# Interface changes in a computed minibinder against a TRCF domain protein

## The starting design and its seat on the target

The target was a protein from a Prevotellaceae bacterium that contains a transcription-repair-coupling factor domain, a type of domain known from bacterial factors that link DNA repair to transcription. The sequence used may be only one domain of it.

Target sequence: MLLYRELDSLASQEQIEAFRQRMKDRFGDLPPEGEELLRIVPLRALGRKAGAERLVLRKRTMTLYFVANPDSPFYRSNTFGKIIDFATQSFQRCVLEETGGKRRMKIKDVPSVETALLTLRAMLGGEE

The binder was a 78-residue minibinder.

Starting design: DYVKDGFKVTIDAGDNPDITVSLFYNDDAVNIVARSKKPAKLTVTVSRDTGSKTLNIDLKPLKGQIDTFWKTIRKSDL

Here is the predicted structure of the unmutated complex.
Amino acid sequence: MLLYRELDSLASQEQIEAFRQRMKDRFGDLPPEGEELLRIVPLRALGRKAGAERLVLRKRTMTLYFVANPDSPFYRSNTFGKIIDFATQSFQRCVLEETGGKRRMKIKDVPSVETALLTLRAMLGGEE
Amino acid sequence: DYVKDGFKVTIDAGDNPDITVSLFYNDDAVNIVARSKKPAKLTVTVSRDTGSKTLNIDLKPLKGQIDTFWKTIRKSDL
């Protein structure tokens, strides 16, 4: 859990790469599980860029829980527009849901953190 | 008119090319998402055998932004 706490504190791609290099220097090449953990940091960052208060990846489905305030500037932003464009273009993968005023989008066929990253990057126009 | 999953959706936006309306259906609901870069008004009527609901939508984008309206209409609402 010590590595997990340090991952939580990483804020930039430079910090992630420096951490990755330190781990390789100490322990050799990271196993696939270690590389997956390093992908969680940019996944959290992209989720926040996509207006998600919460991001869940479960059972090959990625769920973005959008900001709860329906009057948030997010819903008037170009970022939200890109998200709706993605959902429209990929309507077979995407489900919009609302329960008790809370809005979310489910994206199917997301089996890994790597696929989640690729999906968010494509949705947001390739922005990291 | 758009007919799917027991819903009938009628959109009246006139000939305004700046308005985009997207409909997203799931189990028991339709999600109506209307967007515009310019001030615009439209009416969306959602109906079933049991009733109907009319949405009067007034999009008022801030300069340089898109205004978005998102409303979920459930079968139980009608």

All structures and outcomes described here were computed, and none has been confirmed by experiment.

The starting design lay against a target surface built from helix residues, including Tyr75, Arg76, Phe80, Gly81, Ile84, Asp85 and Thr88, and from a strand running through Cys94 to Thr99, with Arg103 nearby. Binder strand 3 placed Phe24 against target Ala87, Thr88 and Leu96. On binder strand 4, the Asn31 side chain hydrogen-bonded to the backbone of target Leu96, Val33 packed on Ile84, and Arg35 formed a salt bridge with Asp85. Binder strand 7 and its flanking loops supplied the rest: Asp67 paired with target Arg76, Trp70 covered Phe80, Leu96 and Arg103, and Arg74 paired with Glu98. This design was the first template.

## Strand 3, strand 4 and the loop before strand 7

Trial 1 combined Asn26 to Asp, Asp28 to Gly and Gln65 to Ser. In the template, Asn26 on strand 3 made only light contact with target Val95, Leu96 and Glu97, loop residue Asp28 had no steady partner, and loop residue Gln65 grazed Arg76. Predicted affinity decreased sharply, and the template was kept. The variant had no reliable predicted placement, so its new contacts cannot be described. One possible reason is that Asp26 put a negative charge close to target Glu97, which is also negative.

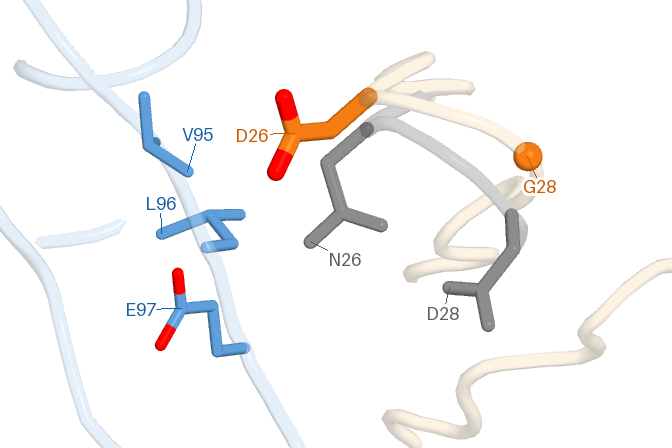
Close-up of Asn26 to Asp and Asp28 to Gly, with the old side chains gray, the new ones orange and target residues Val95, Leu96 and Glu97 blue. The close-ups each come from a single predicted structure, whose polar contacts are dashed; the discussion ignores those that don't recur across predictions.

Trial 2 made three changes to the same template: Asn26 to Leu, Val33 to Ile and Trp70 to Glu. Asn26 was the lightly touching residue near target Glu97, Val33 packed on Ile84, and Trp70 packed on Phe80, Leu96 and Arg103 while its backbone hydrogen-bonded to Arg103. The variant underperformed by a wide margin in silico, and none of its changes was carried forward. Its binding pose could not be predicted with confidence. Glu70 probably contributed, since a charged side chain is a poor replacement for an aromatic one against Phe80 and Leu96.

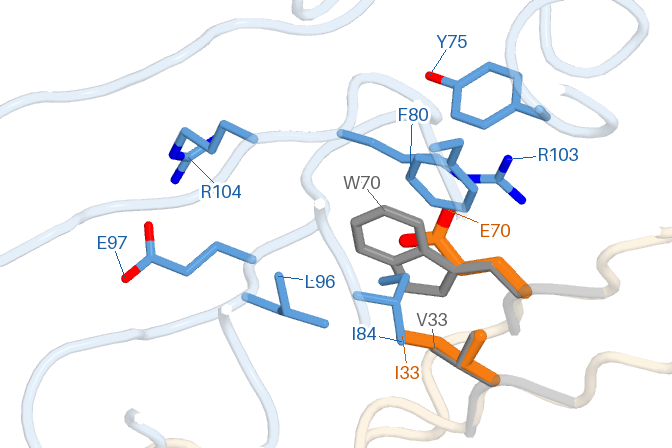
Close-up of Trp70 to Glu and Val33 to Ile, with the variant laid onto the earlier design's pose and target residues including Phe80, Ile84, Leu96 and Arg103 drawn.

Trial 3 brought together Asn31 to Met, Arg35 to His and Lys60 to Leu. Asn31 held the backbone of target Leu96 through its side chain, Arg35 packed on Gly81 and Ile84 and paired with Asp85, and loop residue Lys60 lightly touched Arg76. The combination was expected to hurt binding, by a clear but not extreme amount, and the template stood. No dependable pose emerged. The most direct inference concerns Met31, whose side chain cannot replace the hydrogen bond made by Asn31.

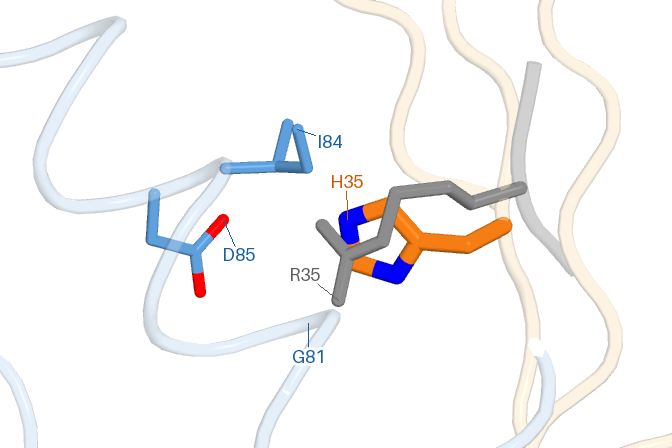
Close-up of Arg35 to His, with target residues Gly81, Ile84 and Asp85 drawn.

Trial 4 tested Asn26 to Gln, Arg35 to Lys and Ile66 to Val. Asn26 and Arg35 had the contacts already described, and loop residue Ile66 shared a backbone-to-backbone hydrogen bond with target Arg76. Predicted affinity increased greatly, so all three changes entered the template. Gln26 now packed on target Glu97 and its side chain hydrogen-bonded to the backbone of Glu98. Lys35 kept the contacts with Gly81 and Ile84 and the salt bridge with Asp85, while the backbone of Val66 bonded to Asn78 instead. Elsewhere, Phe24 gained Val95 but lost Thr88, and Asn31 packed on Glu97 rather than Leu96. The longer Gln26 side chain may have helped by reaching a polar partner, although the three changes were not separated.

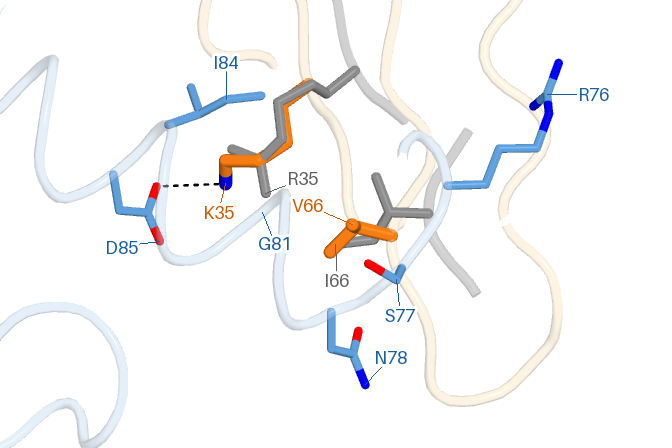
Close-up of Arg35 to Lys and Ile66 to Val, with target residues Arg76, Ser77, Asn78, Gly81, Ile84 and Asp85 drawn.

## Phe24, Trp70 and the charged positions

Trial 5 altered two strand 3 residues and one on strand 4: Thr20 to Ile, Phe24 to Tyr and Val33 to Pro. Thr20 had no steady target contact, Phe24 packed on target Ala87, Val95 and Leu96, and Val33 packed on Ile84 and Leu96. The result fell far below the template, which remained unchanged. The predicted placement was too uncertain to read contacts from. Pro33 is the likeliest source of trouble, because proline lacks the backbone hydrogen that strands use in their bonding.

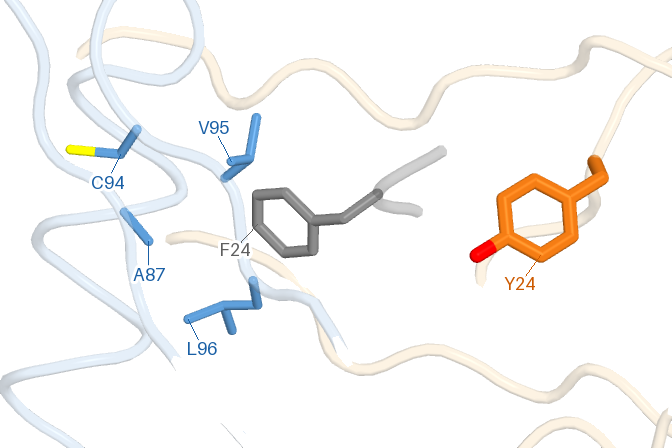
Close-up of Phe24 to Tyr, with the variant laid onto the earlier design's pose and target residues Ala87, Cys94, Val95 and Leu96 drawn.

Trial 6 joined Gly64 to Ser, Val66 to Tyr and Trp70 to Tyr. In the loop, the backbones of Gly64 and Val66 both hydrogen-bonded to target Asn78. Trp70 packed on target Phe66, Phe80, Leu96, Glu97 and Arg103, and its backbone bonded to Arg103. Predicted affinity dropped steeply, and the template was retained. The model could not settle on a pose. Tyr66 was much bulkier than Val66 and may have crowded the loop, but the trial did not isolate it from the other two changes.

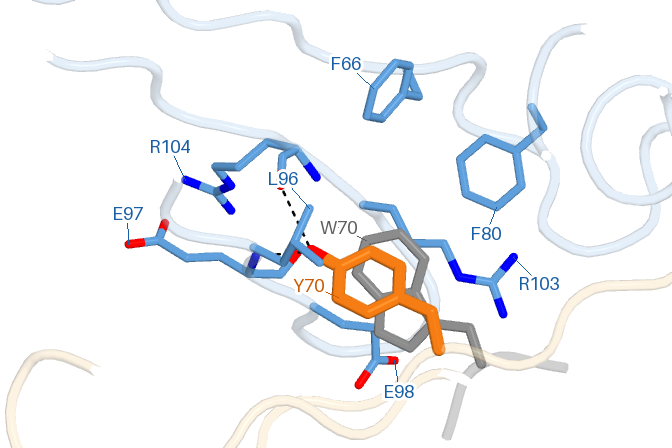
Close-up of Trp70 to Tyr, with target residues including Phe66, Phe80, Leu96, Glu97 and Arg103 drawn.

Trial 7 changed Lys35 to Asp, Asp67 to Glu and Thr72 to Ile. Lys35 formed a salt bridge with target Asp85, Asp67 formed one with Arg76, and Thr72 on strand 7 packed on Glu98. The variant was expected to bind far less well than the template, and all three changes were dropped. Again, no trustworthy arrangement was predicted. The simplest inference is charge repulsion, since Asp35 replaced an attractive partner for target Asp85 with a negative one.

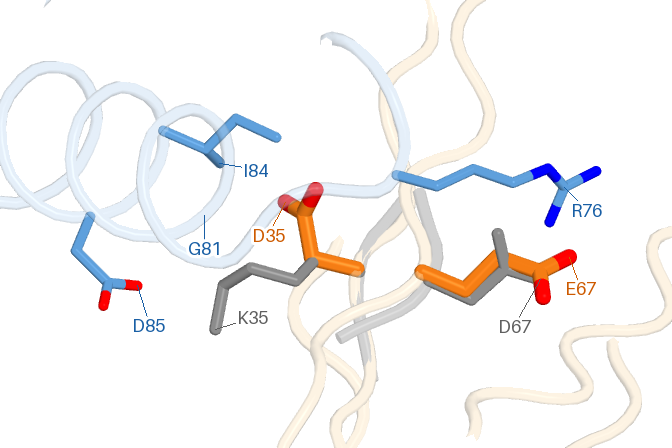
Close-up of Lys35 to Asp and Asp67 to Glu, with the variant laid onto the earlier design's pose and target residues Arg76, Gly81, Ile84 and Asp85 drawn.

Trial 8 paired Phe24 to Tyr and Asp67 to Glu with a third change, Lys35 to His. The old residues were Phe24 against Ala87, Val95 and Leu96, Asp67 in its salt bridge with Arg76, and Lys35 in its salt bridge with Asp85. In silico performance was essentially level with the template, so the template did not change. Tyr24 moved its packing from Ala87 to Phe91 while keeping Val95 and Leu96. His35 hydrogen-bonded to Asp85 and packed on Ile84 and Thr88, but Glu67 only skimmed Arg76. Ser22 lost its hydrogen bond to Thr88, and Gly64 lost its bond to Asn78. Gains and losses may have offset one another, and this combination showed that Tyr24, His35 and Glu67 could be tolerated together.

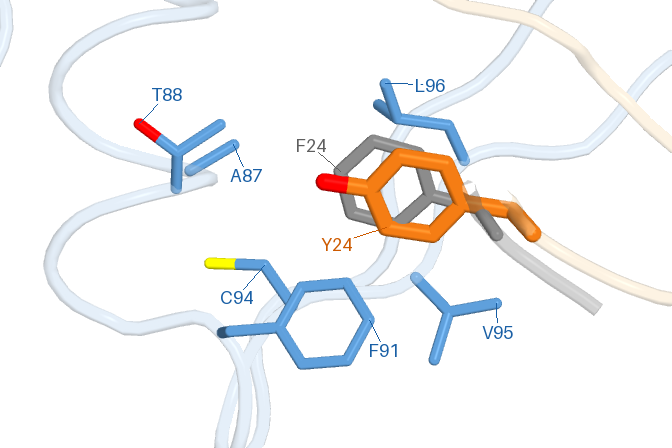
Close-up of Phe24 to Tyr, with target residues Ala87, Thr88, Phe91, Cys94, Val95 and Leu96 drawn.

Trial 9 put Phe24 to Met alongside Val66 to Ser and Trp70 to Ile. Phe24 packed on Ala87, Val95 and Leu96, the Val66 backbone bonded to Asn78, and Trp70 combined its broad packing with a backbone bond to Arg103. Predicted affinity decreased by a large amount, leaving the template in place. This time the contacts could be read. Met24 kept all three of Phe24's partners and added Thr88, whereas Ser66 made only light contacts and lost the bond to Asn78. Ile70 still packed on Phe80, Glu98 and Arg103 but lost Phe66, Leu96 and Glu97 as well as the backbone bond. Val33 also let go of Ile84. The reduced contact at positions 66 and 70 may account for the fall, but the trial does not show which mattered more.

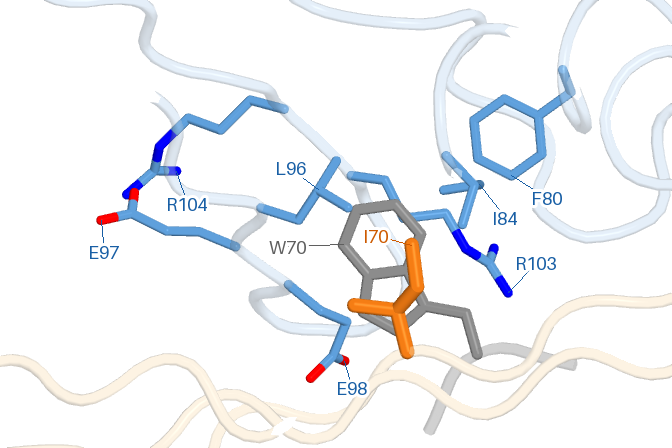
Close-up of Trp70 to Ile, with target residues including Phe80, Leu96, Glu98 and Arg103 drawn.

## The strand 3 face, position 35 and position 70

Trial 10 consisted of Ser22 to Gln, Phe24 to Tyr and Lys35 to Gln. The Ser22 side chain hydrogen-bonded to target Thr88, Phe24 packed on Ala87, Val95 and Leu96, and Lys35 held Asp85 by a salt bridge. The variant outperformed the template in silico, and its three changes were carried forward. Gln22 packed on Phe91, which Tyr24 also touched along with Val95 and Leu96. Gln35 gave up the salt bridge, but its side chain bonded to the backbone of Gly81 and still packed on Ile84. Several contacts disappeared elsewhere, including Thr68's side-chain bond to the backbone of Tyr75. The new contacts with Phe91 may have helped, but the listed contacts do not fully explain the gain.

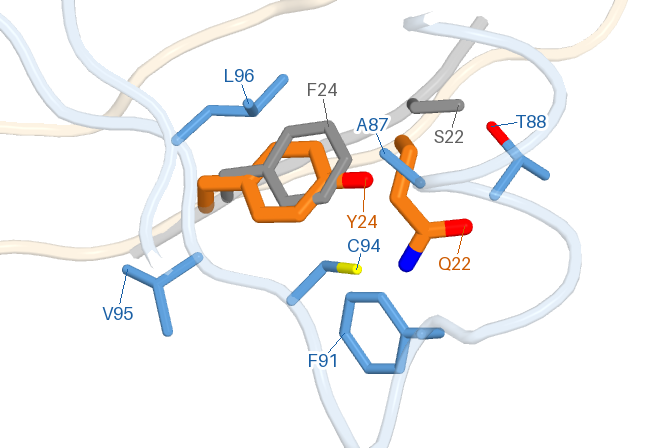
Close-up of Phe24 to Tyr and Ser22 to Gln, with target residues Ala87, Thr88, Phe91, Cys94, Val95 and Leu96 drawn.

Trial 11 returned to strand 3 with Gln22 to Tyr and Tyr24 to Ser, and added Gln65 to Met in the loop. Gln22 packed on Phe91, Tyr24 on Phe91, Val95 and Leu96, and Gln65 on Asn78. Predicted affinity was plainly lower, and the template was left as it was. Tyr22 packed on Ala87, Thr88 and Leu96 and bonded through its side chain to the backbone of Cys94. Ser24 made a similar bond to Leu96 but packed on that residue alone, and Met65 only brushed its neighbors. The small, polar Ser24 probably gave up useful packing, although the new bonds show that not every contact worsened.

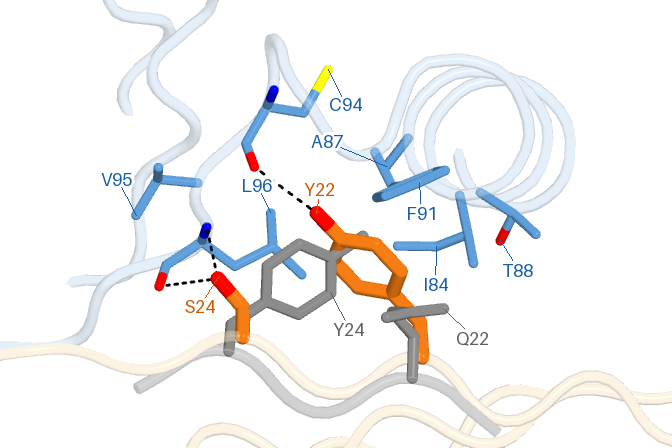
Close-up of Gln22 to Tyr and Tyr24 to Ser, with target residues including Ala87, Thr88, Phe91, Cys94 and Leu96 drawn.

Trial 12 tried Tyr24 to Leu, Asp28 to Gly and Trp70 to Leu. Tyr24 rested on Phe91, Val95 and Leu96, Asp28 had no steady target contact, and Trp70 packed on Phe80, Leu96, Glu97 and Arg103 while its backbone bonded to Arg103. The combination was expected to improve binding, and it became the template. The whole binder shifted on the target. Leu24 now packed on Thr88, and Leu70 on Leu96, Glu98 and Arg103, without the former backbone bond. Gly28 still had no steady contact. Gln22 moved to Thr88, and Gln26 gained a side-chain bond to the backbone of Cys94 while giving up the one to Glu98. Because the pose moved and three residues changed, the contacts do not show which change produced the gain.

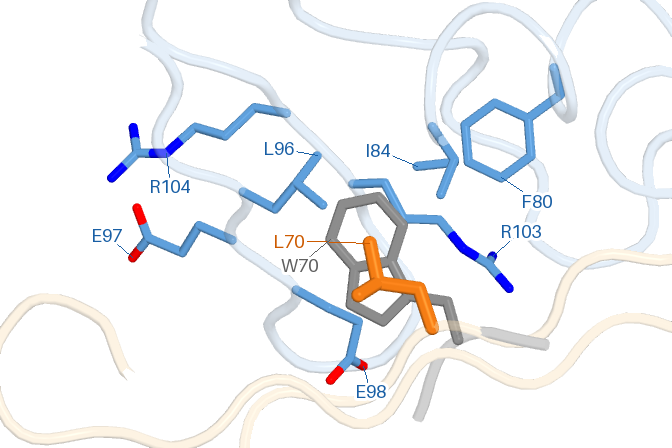
Close-up of Trp70 to Leu, with target residues including Phe80, Leu96, Glu97, Glu98 and Arg103 drawn.

## Strand 7, its flanking loops and their neighbors

Trial 13 took in Val66 to Thr, Lys71 to His and Arg74 to Asn. Val66 made backbone bonds to target Ser77 and Asn78 and packed on Asn78. Lys71 formed a salt bridge with Glu98. Arg74 paired with Glu97, and its side chain also bonded to Thr99 and to the backbone of Glu98. The variant underperformed heavily in silico, so the template was unchanged. No credible pose was available. Loss of positive charge beside Glu97 and Glu98 is a reasonable explanation, since Asn is neutral and His is usually mostly so.

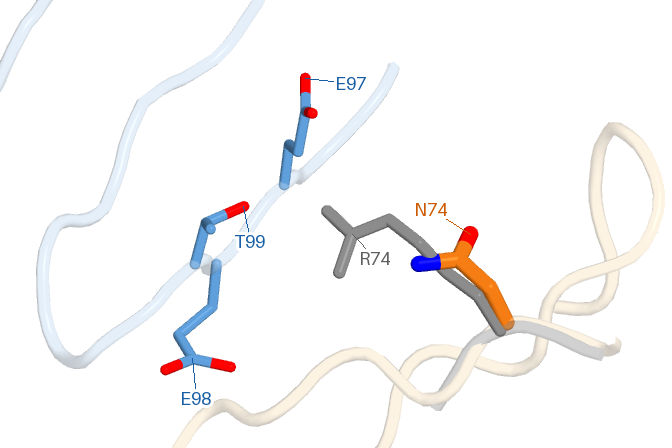
Close-up of Arg74 to Asn, with the variant laid onto the earlier design's pose and target residues Glu97, Glu98 and Thr99 drawn.

Trial 14 comprised Gln35 to Leu, Leu62 to Ile and Leu70 to Phe. After the shift, Gln35 only lightly touched Gly81, Ile84 and Asp85. Leu62 in the loop packed on Pro73 and Arg76, and Leu70 packed on Leu96, Glu98 and Arg103. Predicted affinity collapsed relative to the template, which was kept. The binder's position could not be assigned with confidence. Leu35 removed a polar group near charged Asp85, which may have hurt, but the contacts cannot rank the three changes.

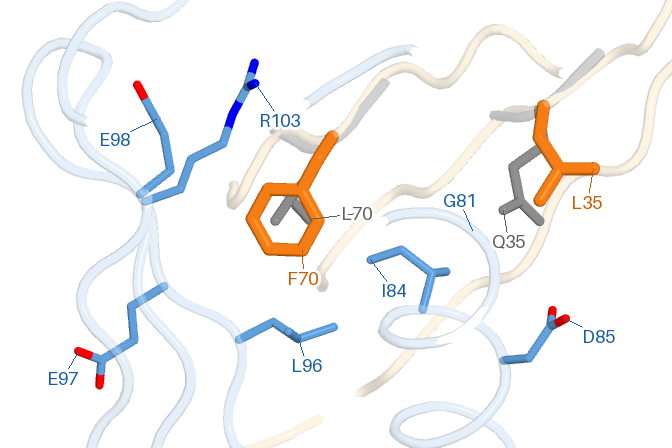
Close-up of Leu70 to Phe and Gln35 to Leu, with target residues including Gly81, Ile84, Asp85, Leu96, Glu98 and Arg103 drawn.

Trial 15 replaced Gln22 with Leu, Asp27 with Met and Leu62 with Val. Gln22 packed on Thr88, loop residue Asp27 barely met Val95, and Leu62 packed on Pro73 and Arg76. The outcome was much worse than the template, and no change was adopted. The predicted complex was too uncertain to interpret. The shorter Val62 may have covered Pro73 and Arg76 less well, but the old contacts alone do not explain so large a drop.

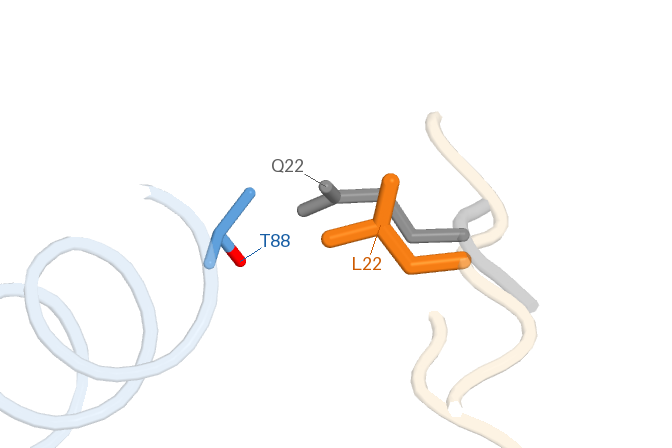
Close-up of Gln22 to Leu, with target residue Thr88 drawn.

Trial 16 introduced three greasy side chains: Asp67 to Ile, Lys71 to Leu and Arg74 to Ile. Asp67 packed on Arg76, Lys71 held Glu98 in a salt bridge, and Arg74 paired with Glu97 and bonded to Thr99 and the Glu98 backbone. The changes were together expected to hurt binding severely, and the template persisted. Once more, no firm pose resulted. Neither Leu71 nor Ile74 can form a salt bridge, so lost charge pairing with Glu97 and Glu98 is the likely cause.

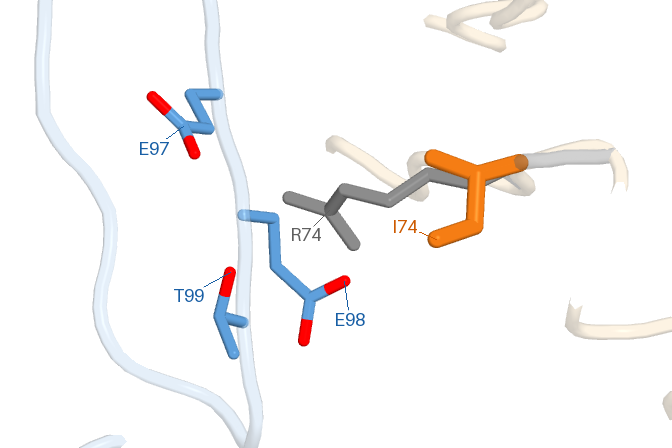
Close-up of Arg74 to Ile, with the variant laid onto the earlier design's pose and target residues Glu97, Glu98 and Thr99 drawn.

Trial 17 covered Leu24 to Val, Asp67 to Leu and Thr72 to Ile. Leu24 packed on Thr88 and Asp67 on Arg76. Thr72 bonded to Glu98 through its backbone and, through its side chain, to the Glu98 backbone. Predicted affinity was again far lower, and the template was not replaced. The variant yielded no pose that could be relied on. Ile72 cannot make the side-chain hydrogen bond, which offers a plausible but unisolated reason.

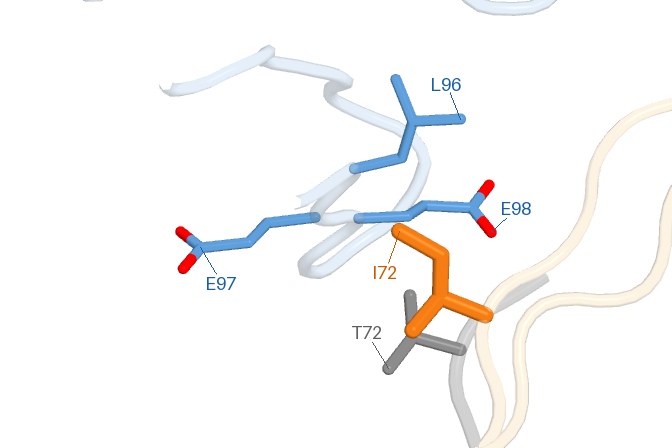
Close-up of Thr72 to Ile, with target residues Leu96, Glu97 and Glu98 drawn.

## The best design overall

The design from trial 12 remained the best and was predicted to bind far better than the starting design, with a confident computed interface. It carried Gln22, Leu24, Gln26, Gly28, Gln35, Val66 and Leu70.

Final design: DYVKDGFKVTIDAGDNPDITVQLLYQDGAVNIVAQSKKPAKLTVTVSRDTGSKTLNIDLKPLKGQVDTFLKTIRKSDL

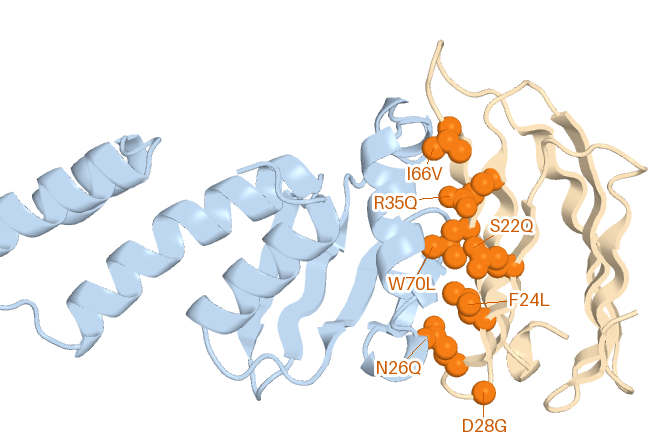
The whole final complex, with the target pale blue, the binder pale orange and the side chains that differ from the start shown as orange spheres.

## What this target wants from a binder

The predictions favored a binder that met the target's edge strand with polar and positive groups and its helix with modest greasy ones. Near target Glu97 and Glu98, Lys71 and Arg74 supplied positive charge, and Thr72 added hydrogen bonds. Every variant that replaced any of these residues fared far worse, though always alongside other changes. Along the same strand, Gln26 and Asn31 reached backbone groups with their side chains. Asp or Leu at 26 and Met at 31 appeared only in losing combinations.

Position 24 accepted Phe, Tyr and Leu in successive templates, while Ser, Met and Val occurred in weaker variants. Position 70 worked as Trp and then, in a shifted pose, as Leu. Glu, Tyr, Ile and Phe there all accompanied large losses, so greasiness alone did not predict success. Val33 was best left alone, and proline there is a particular risk within a strand.

Position 35, facing Asp85, suited Lys or Gln. His gave mixed results, and Asp or Leu came with steep drops. In the loop, Gly64 and Val66 used backbone bonds to hold Asn78, and Leu62 covered Pro73 and Arg76. Asp67 faced Arg76, where Glu was tolerated once but Ile and Leu appeared only in poor combinations.

The predictions therefore favor keeping positive charge beside Glu97 and Glu98, keeping negative charge away from Glu97 and Asp85, and preserving the loop's backbone bonds. Because changes were always tested in groups, these preferences are best treated as hypotheses for single-change tests.